Recognition of a sunflower transposase-type domain by a helical minibinder

A protein surface that mixes nonpolar side chains with charges and exposed backbone poses a problem of balance. A partner gains by covering the nonpolar groups, but pays for any polar group that it strips of water and leaves unpaired. Such a site occurs on the target considered here, the transposase (putative) gypsy type domain-containing protein from Helianthus annuus. Its helices present hydrophobic residues alongside a glutamate and asparagines, and the adjoining loops add arginines, hydroxyl groups and further nonpolar side chains.

Target sequence: MGFLLEWGAQFPTPNSTALDAPPGYIVLYAAFFRDGNFRLPMMKFTAEVLTNYGLHISQINALGLPRLTHFEFICKANRLEPTFEMFNVFYFVSYTSGFYSFNSRTSGVNPCSSNPPKSLHDWKQKFFYIRRGVIPVDMHYRAESEGVPKVNVSIDFVE

Starting minibinder, 67 residues: PPHFDLLEYARQALRKLKKKFARRRRRRRRKGVSKEEDEKEVRKDEKLLRKARRVLRRIERRRAEAQ

The two are predicted to dock like this:
Amino acid sequence: MGFLLEWGAQFPTPNSTALDAPPGYIVLYAAFFRDGNFRLPMMKFTAEVLTNYGLHISQINALGLPRLTHFEFICKANRLEPTFEMFNVFYFVSYTSGFYSFNSRTSGVNPCSSNPPKSLHDWKQKFFYIRRGVIPVDMHYRAESEGVPKVNVSIDFVE
Amino acid sequence: PPHFDLLEYARQALRKLKKKFARRRRRRRRKGVSKEEDEKEVRKDEKLLRKARRVLRRIERRRAEAQ
């Protein structure tokens, strides 16, 4: 978290929701970094996929984000540059409860031998605000906070 | 398993995708959906299958270049 403060991150106050980001700021969830392998600046493949689906990173379910980063890893381990076309052959985007995720088009085909965690404890309650400029300018943000769940930040997360 | 085989994954995914589309088409025909609606869905499915075959050929080519 210390390096995020260097990027202009702000913790929300108690009783704040993801909709309460100050002007010029966006919401990012701590689980993106902890569990989704998301990093700043945004990796090229991640930006390509989100741009092609017309999505902003703040719209992505933290449980779905590892599918992008894991797919990228697998491609590179096989000396292939990952592309949106490759990803979209194996996955499709779906929407549930205010967030988008990536689901396999073929059930039962497992690109990884390990079983990832199926849920993250209260990840929607653990967020911070950060300057919009840390995300590529051509990636449009959720217009007027549409679809963002009105969930208060966890008191324990902000102290 | 100690490492992931992307080529075998892609081959299995393509086989499963073909079976899935065949099952979906049989279900549509049993439900009596219109010929036009069925043909529209078949066109969508074939478009995705062409993309999947193109992706598979790219993976095969990379594998052959590495040997």

All structures and binding outcomes described here are computed predictions, not measurements.

The starting binder meets the target with an N-terminal loop and two helices. The first helix lies against target N78, F90 and the loop from R105 to P111. The second runs past target R105, V89, M86 and E85 to the loop from R79 to E81. Each mutant is compared with the parent sequence, meaning the best design up to that point, and every change is made in the binder.

1. L48->T ranks far worse than the parent sequence. The leucine, on the second helix, rests against target R105, whereas threonine makes no lasting contact. The first helix is affected too: binder Y9 gains contacts with target S104 and T106, but K16 and L17 lose packing, and binder K20 gives up its hydrogen bond to the backbone of target R105 and sits near that residue's like charge. Leucine's nonpolar reach probably helps keep this end of the interface in register.

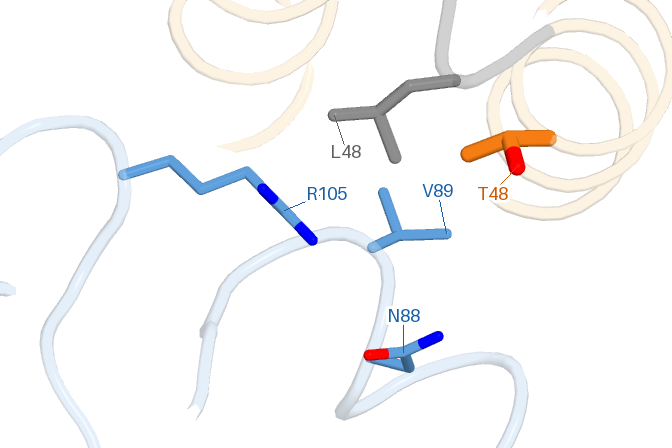
Binder change L48->T, with the old side chain in gray, the new one in orange, and target N88, V89 and R105 in blue. Each close-up shows one of several predicted models, with close polar atoms joined by dashes; the text counts only contacts that most of the models share.

2. The double mutant F4->Y/V55->I ranks worse. In the N-terminal loop, tyrosine keeps the phenylalanine's contacts with target I74 and P111 and adds S113. On the second helix, isoleucine retains target E85 and M86 but loses V89, and binder R62 lets go of target R79. The larger residue at 55 may displace the helix, although the effects of the two changes cannot be separated.

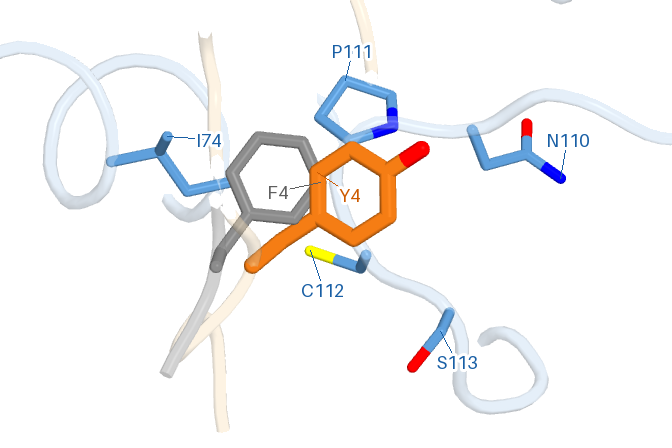
Binder change F4->Y, shown with target I74, P111 and S113 among its neighbors.

3. With P1->Y, the ranking stays about the same. The terminal proline touches target S113, while tyrosine lies against target H70, F73 and I74 and forms a hydrogen bond to H70. Contacts made by a mobile chain end may repay little more than the cost of ordering it. The parent sequence keeps proline.

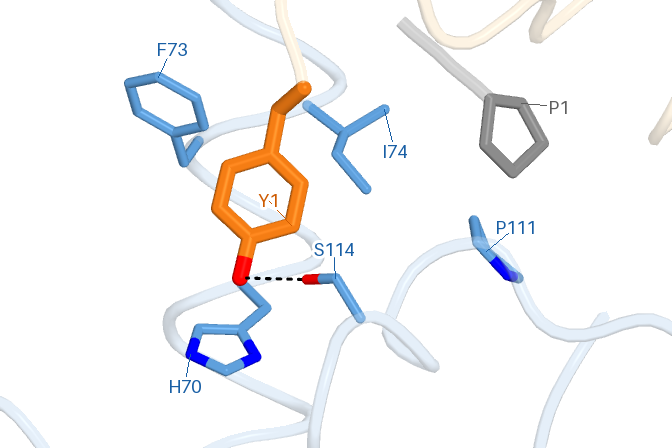
Binder change P1->Y near target H70, F73 and I74, with the old binder laid onto the new pose.

4. R62->W gives a mutant that ranks far worse. Near the end of the second helix, arginine lies along target R79 and L80 and donates a hydrogen bond to the R79 backbone. Tryptophan touches both residues but lacks that bond. The missing bond need not be the cause, since a broad, rigid ring may simply be hard to accommodate against this loop.

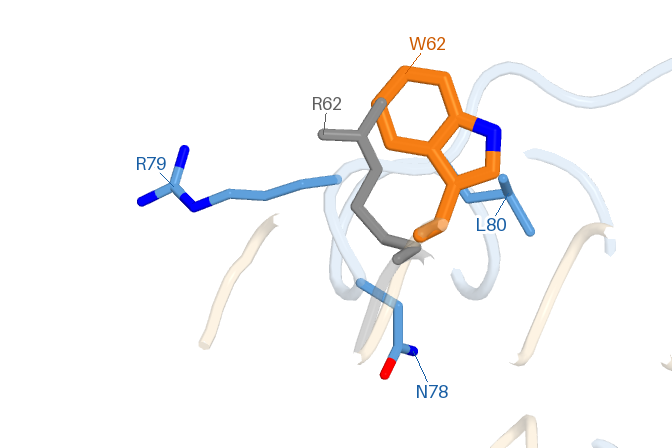
Binder change R62->W beside target N78, R79 and L80.

5. The mutant A13->L ranks better and becomes the parent sequence. From the first helix, alanine reaches only target F90, whereas leucine spans V89, F90 and T106. Binder L6 also gains contact with target F90, and binder Y9 with target N110. Leucine suits a helix, and it appears to fill space that a methyl group leaves open over the hydrophobic patch.

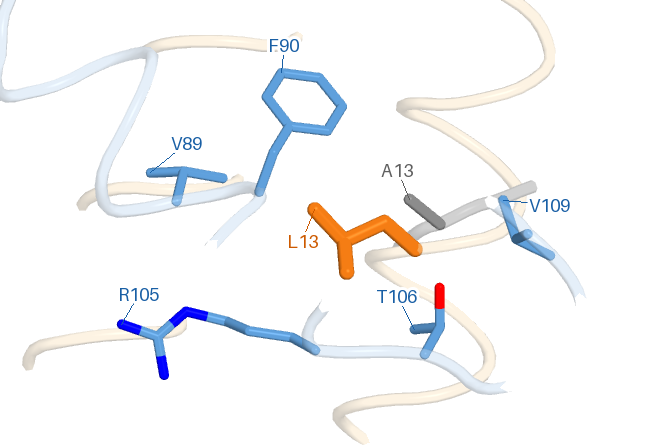
Binder change A13->L among target V89, F90, R105, T106 and V109.

6. Together, L6->Q/R62->E rank far worse. In the parent sequence, binder L6 nestles among target I74, N78 and F90, and binder R62 engages target R79 and L80. The mutant cannot be placed reliably on the target, so there are no new contacts to interpret. A polar amide in a largely hydrophobic recess is a plausible liability, but the charge reversal at 62 may also contribute.

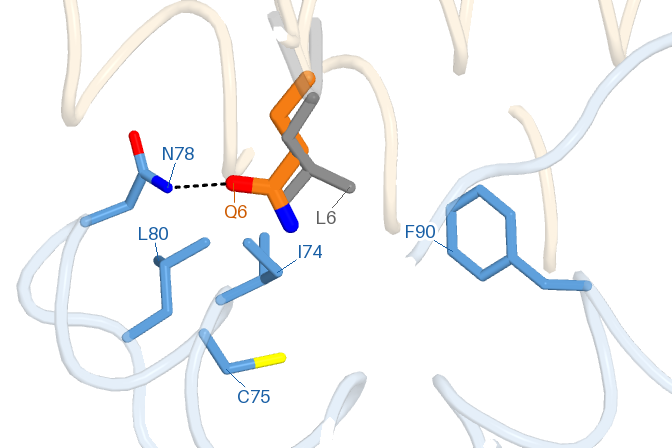
Binder change L6->Q, shown with target I74, N78, L80 and F90.

7. Making the change R62->Y leaves the design ranking far worse. Tyrosine keeps contact with target L80 but loses both the packing and the backbone hydrogen bond that arginine makes with target R79. Taken with the tryptophan mutant, this suggests that aromatic rings fit poorly at this edge of the site.

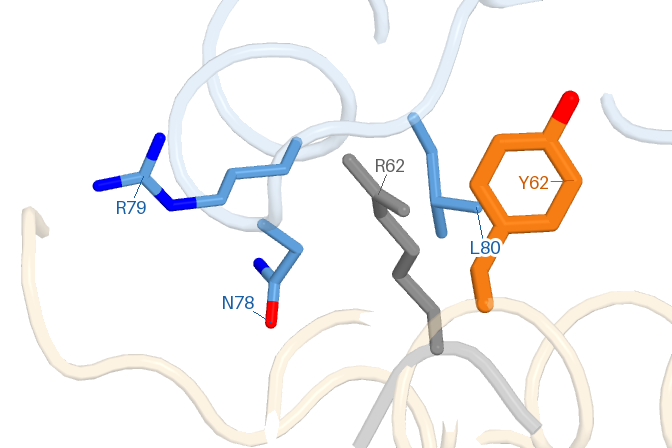
Binder change R62->Y next to target N78, R79 and L80.

8. R62->A ranks better, and is carried forward with L13. Alanine touches only target L80, giving up the packing and hydrogen bond at target R79, and binder L6 loses its contact with target F90. The contacts alone do not explain the gain. Alanine may help by favoring the helix and by removing a positive charge from beside target R79. Since the hydrogen bond proves dispensable, bulk is the likelier fault of the aromatic replacements.

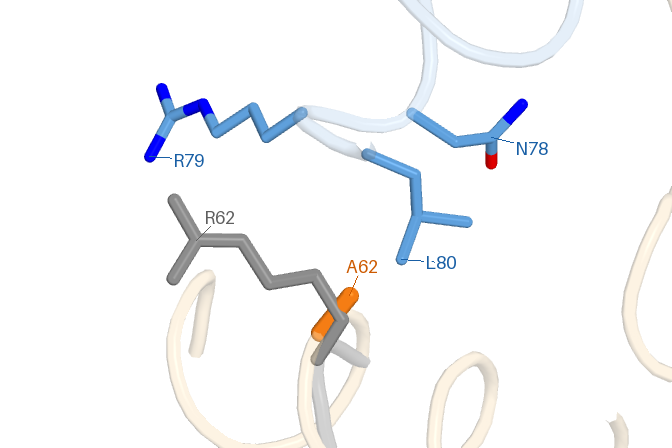
Binder change R62->A, with target N78, R79 and L80.

9. The isomeric change L13->I ranks worse. Isoleucine keeps the leucine's contacts with target V89, F90 and T106 and adds R105, while binder L6, Y9 and Q12 each gain packing. A wider set of contacts thus fails to account for the outcome. Isoleucine branches at the beta carbon, close to the backbone, and may sit less comfortably in the helix or against the patch.

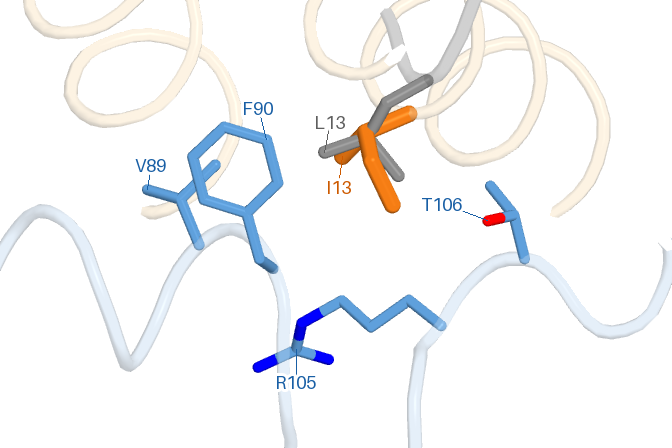
Binder change L13->I facing target V89, F90, R105 and T106.

10. For L13->V/A62->F, the ranking is far worse. The shorter valine holds target F90 and T106 but no longer reaches V89. Phenylalanine extends beyond target L80 to N78 and R79, while binder L6 loses target I74 and binder R58 loses target M86. Neither change is tested alone, but each echoes an earlier setback: beta branching at 13 and an aromatic ring at 62.

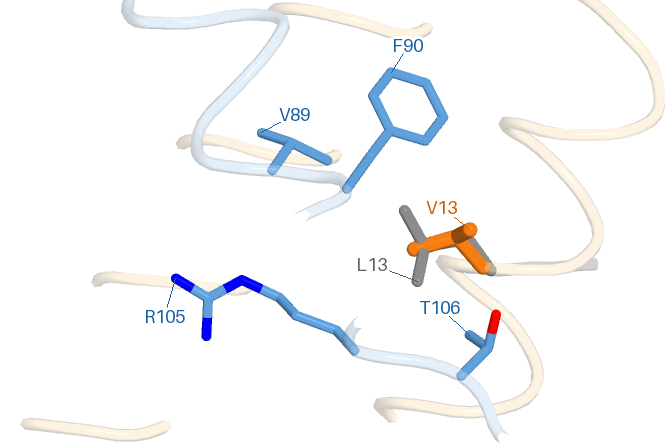
Binder change L13->V, shown with target V89, F90, R105 and T106.

11. H3->S ranks about level with the parent sequence and is not adopted. In this comparison, neither histidine nor serine holds a persistent contact with the target from the N-terminal loop. A side chain that is mostly in solvent would be expected to tolerate such a polar exchange.

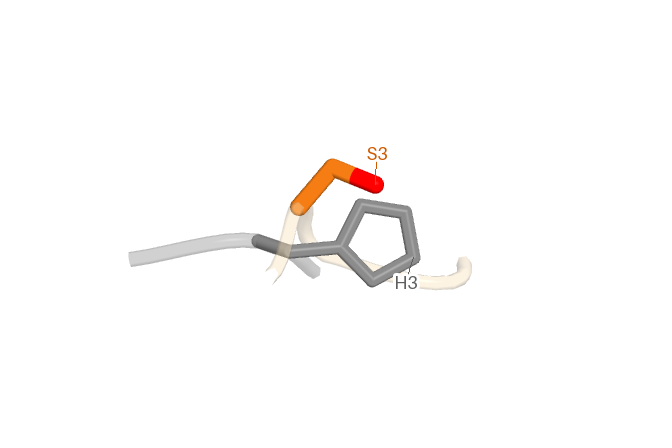
Binder change H3->S, with no target residue near enough to be drawn.

12. The pair Y9->Q/K51->A ranks better, and both changes enter the parent sequence. On the first helix, tyrosine lies against target F90, V109, N110 and P111, with hydrogen bonds to S104, T106 and the V109 backbone. Glutamine keeps target V109 and P111 and bonds instead to the N110 backbone. On the second helix, lysine only grazes target E85, N88 and V89, whereas alanine settles against E85. Nearby, binder L6 gains target F90 and P111, binder L13 trades target T106 for V109, and binder F4 and A10 lose packing on target P111 and F90, respectively. The smaller side chains may let the helices seat more favorably, but neither change can be credited alone.

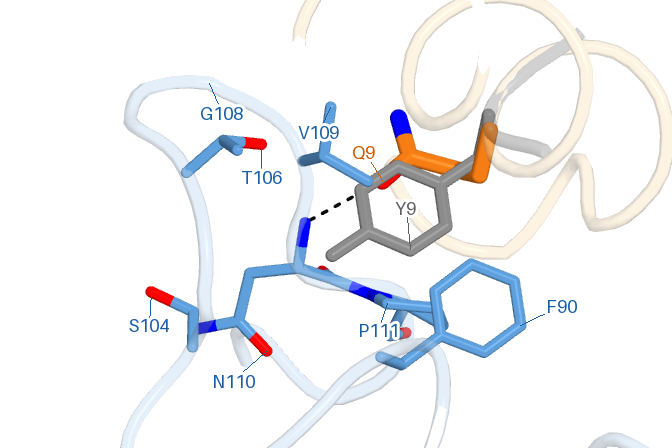
Binder change Y9->Q beside target F90, S104, T106, V109, N110 and P111.

13. I59->V leaves the ranking essentially unchanged. Both side chains touch target L80 from the second helix, so the extra carbon of isoleucine seems to add little. The parent sequence retains I59.

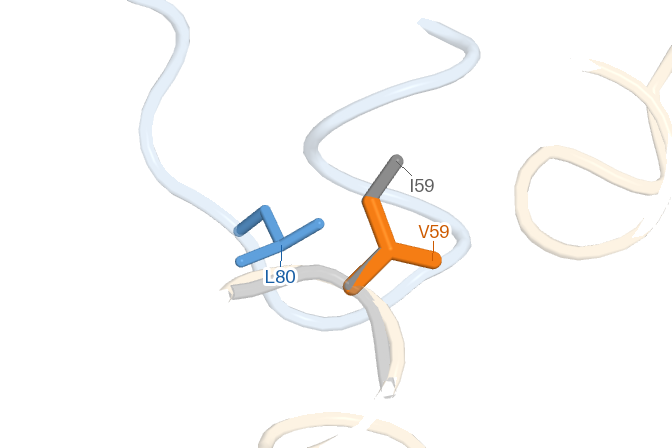
Binder change I59->V next to target L80.

14. The mutant carrying L6->V/L17->Y ranks worse. Leucine at 6 contacts target I74, N78, F90 and P111, but valine reaches only N78. Farther along the first helix, tyrosine exchanges the leucine's contact with target T106 for one with R105 and a hydrogen bond to the V89 backbone. Binder Q9, A52 and R58 also lose packing. The loss of hydrophobic partners at 6 is a likely cause, though the tyrosine may share responsibility.

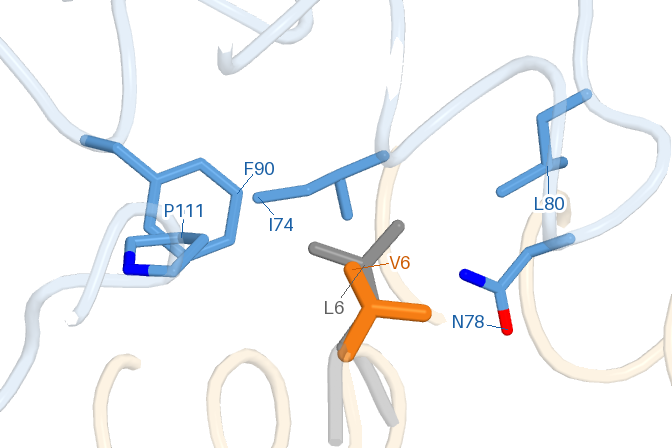
Binder change L6->V among target I74, N78, L80, F90 and P111.

15. A10->T makes no appreciable difference to the ranking, and alanine stays. On the first helix, alanine only brushes target F90, whereas threonine rests against it. Contact with target V109 passes from binder Q9 to Q12. Any benefit of the added packing may be offset by threonine's weaker preference for a helix.

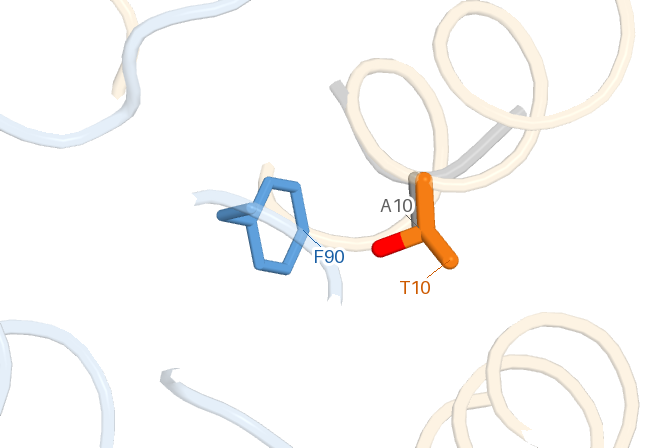
Binder change A10->T beside target F90.

16. With A52->D, the design ranks worse. The alanine methyl group on the second helix sits against target V89, which aspartate scarcely contacts. Binder L13 regains target T106, but binder L48 loses target V89, binder R58 loses target L80, and binder K20 loses its hydrogen bond to the target R105 backbone. A carboxylate is costly to dehydrate against a valine, which probably unsettles the neighboring contacts.

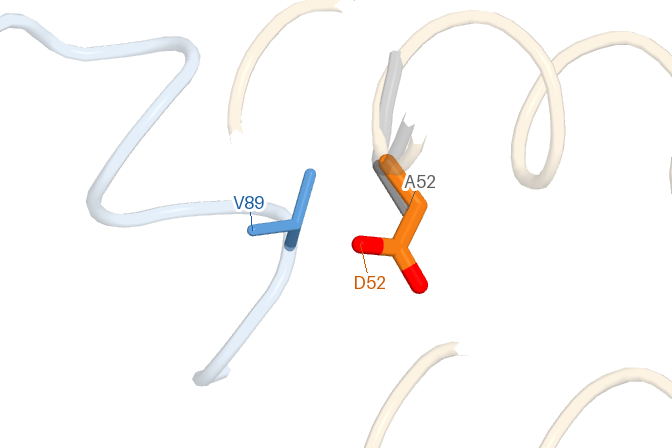
Binder change A52->D facing target V89.

The best design overall is mutant 12, which carries Y9->Q/A13->L/K51->A/R62->A. It ranks far better than the starting design, and its interface is predicted with confidence.

Final sequence: PPHFDLLEQARQLLRKLKKKFARRRRRRRRKGVSKEEDEKEVRKDEKLLRAARRVLRRIERARAEAQ

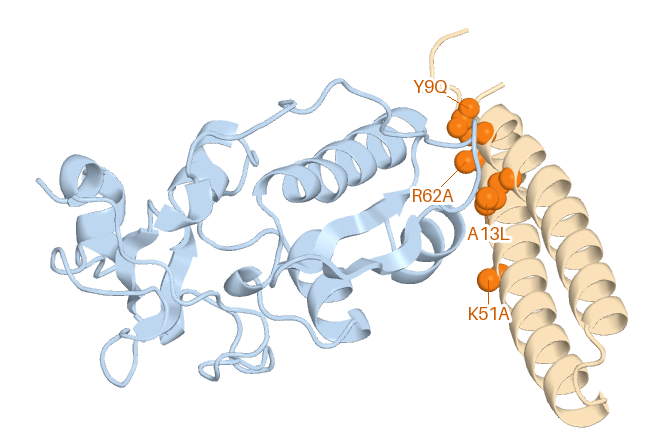
The whole final complex, with the target in pale blue, the binder in pale orange, and side chains that differ from the start as orange spheres.

The predictions favor a binder that covers the target's hydrophobic residues with aliphatic side chains of suitable length and shape. Leucine is preferred at binder position 6, against target I74, F90 and P111; at 13, over target V89, F90 and V109; and at 48, against target V89 and R105. Binder A52 and V55 complete the cover of target V89, while either isoleucine or valine serves at binder position 59. Alanine is favored at 62, beside target L80, and glutamine at 9 with alanine at 51 is favored as a pair.

Around this core, the modelled polar contacts go mainly to the backbone of the target's loops: binder Q9, K16, K20 and R58 bond to target N110, S107, R105 and E81, respectively. Binder R54 adds a salt bridge to target E85. The individual worth of these bonds is untested, and the changes tried at binder positions 1, 3 and 10 matter little.

The predictions disfavor aromatic rings at binder position 62, beta-branched replacements at 13 and 48, and a carboxylate at 52. Shorter or polar residues at 6 also look unfavorable, though that evidence comes from double mutants. At this site, a side chain that suits both its helix and the surface it faces is a better guide to predicted binding than the extent of its contacts.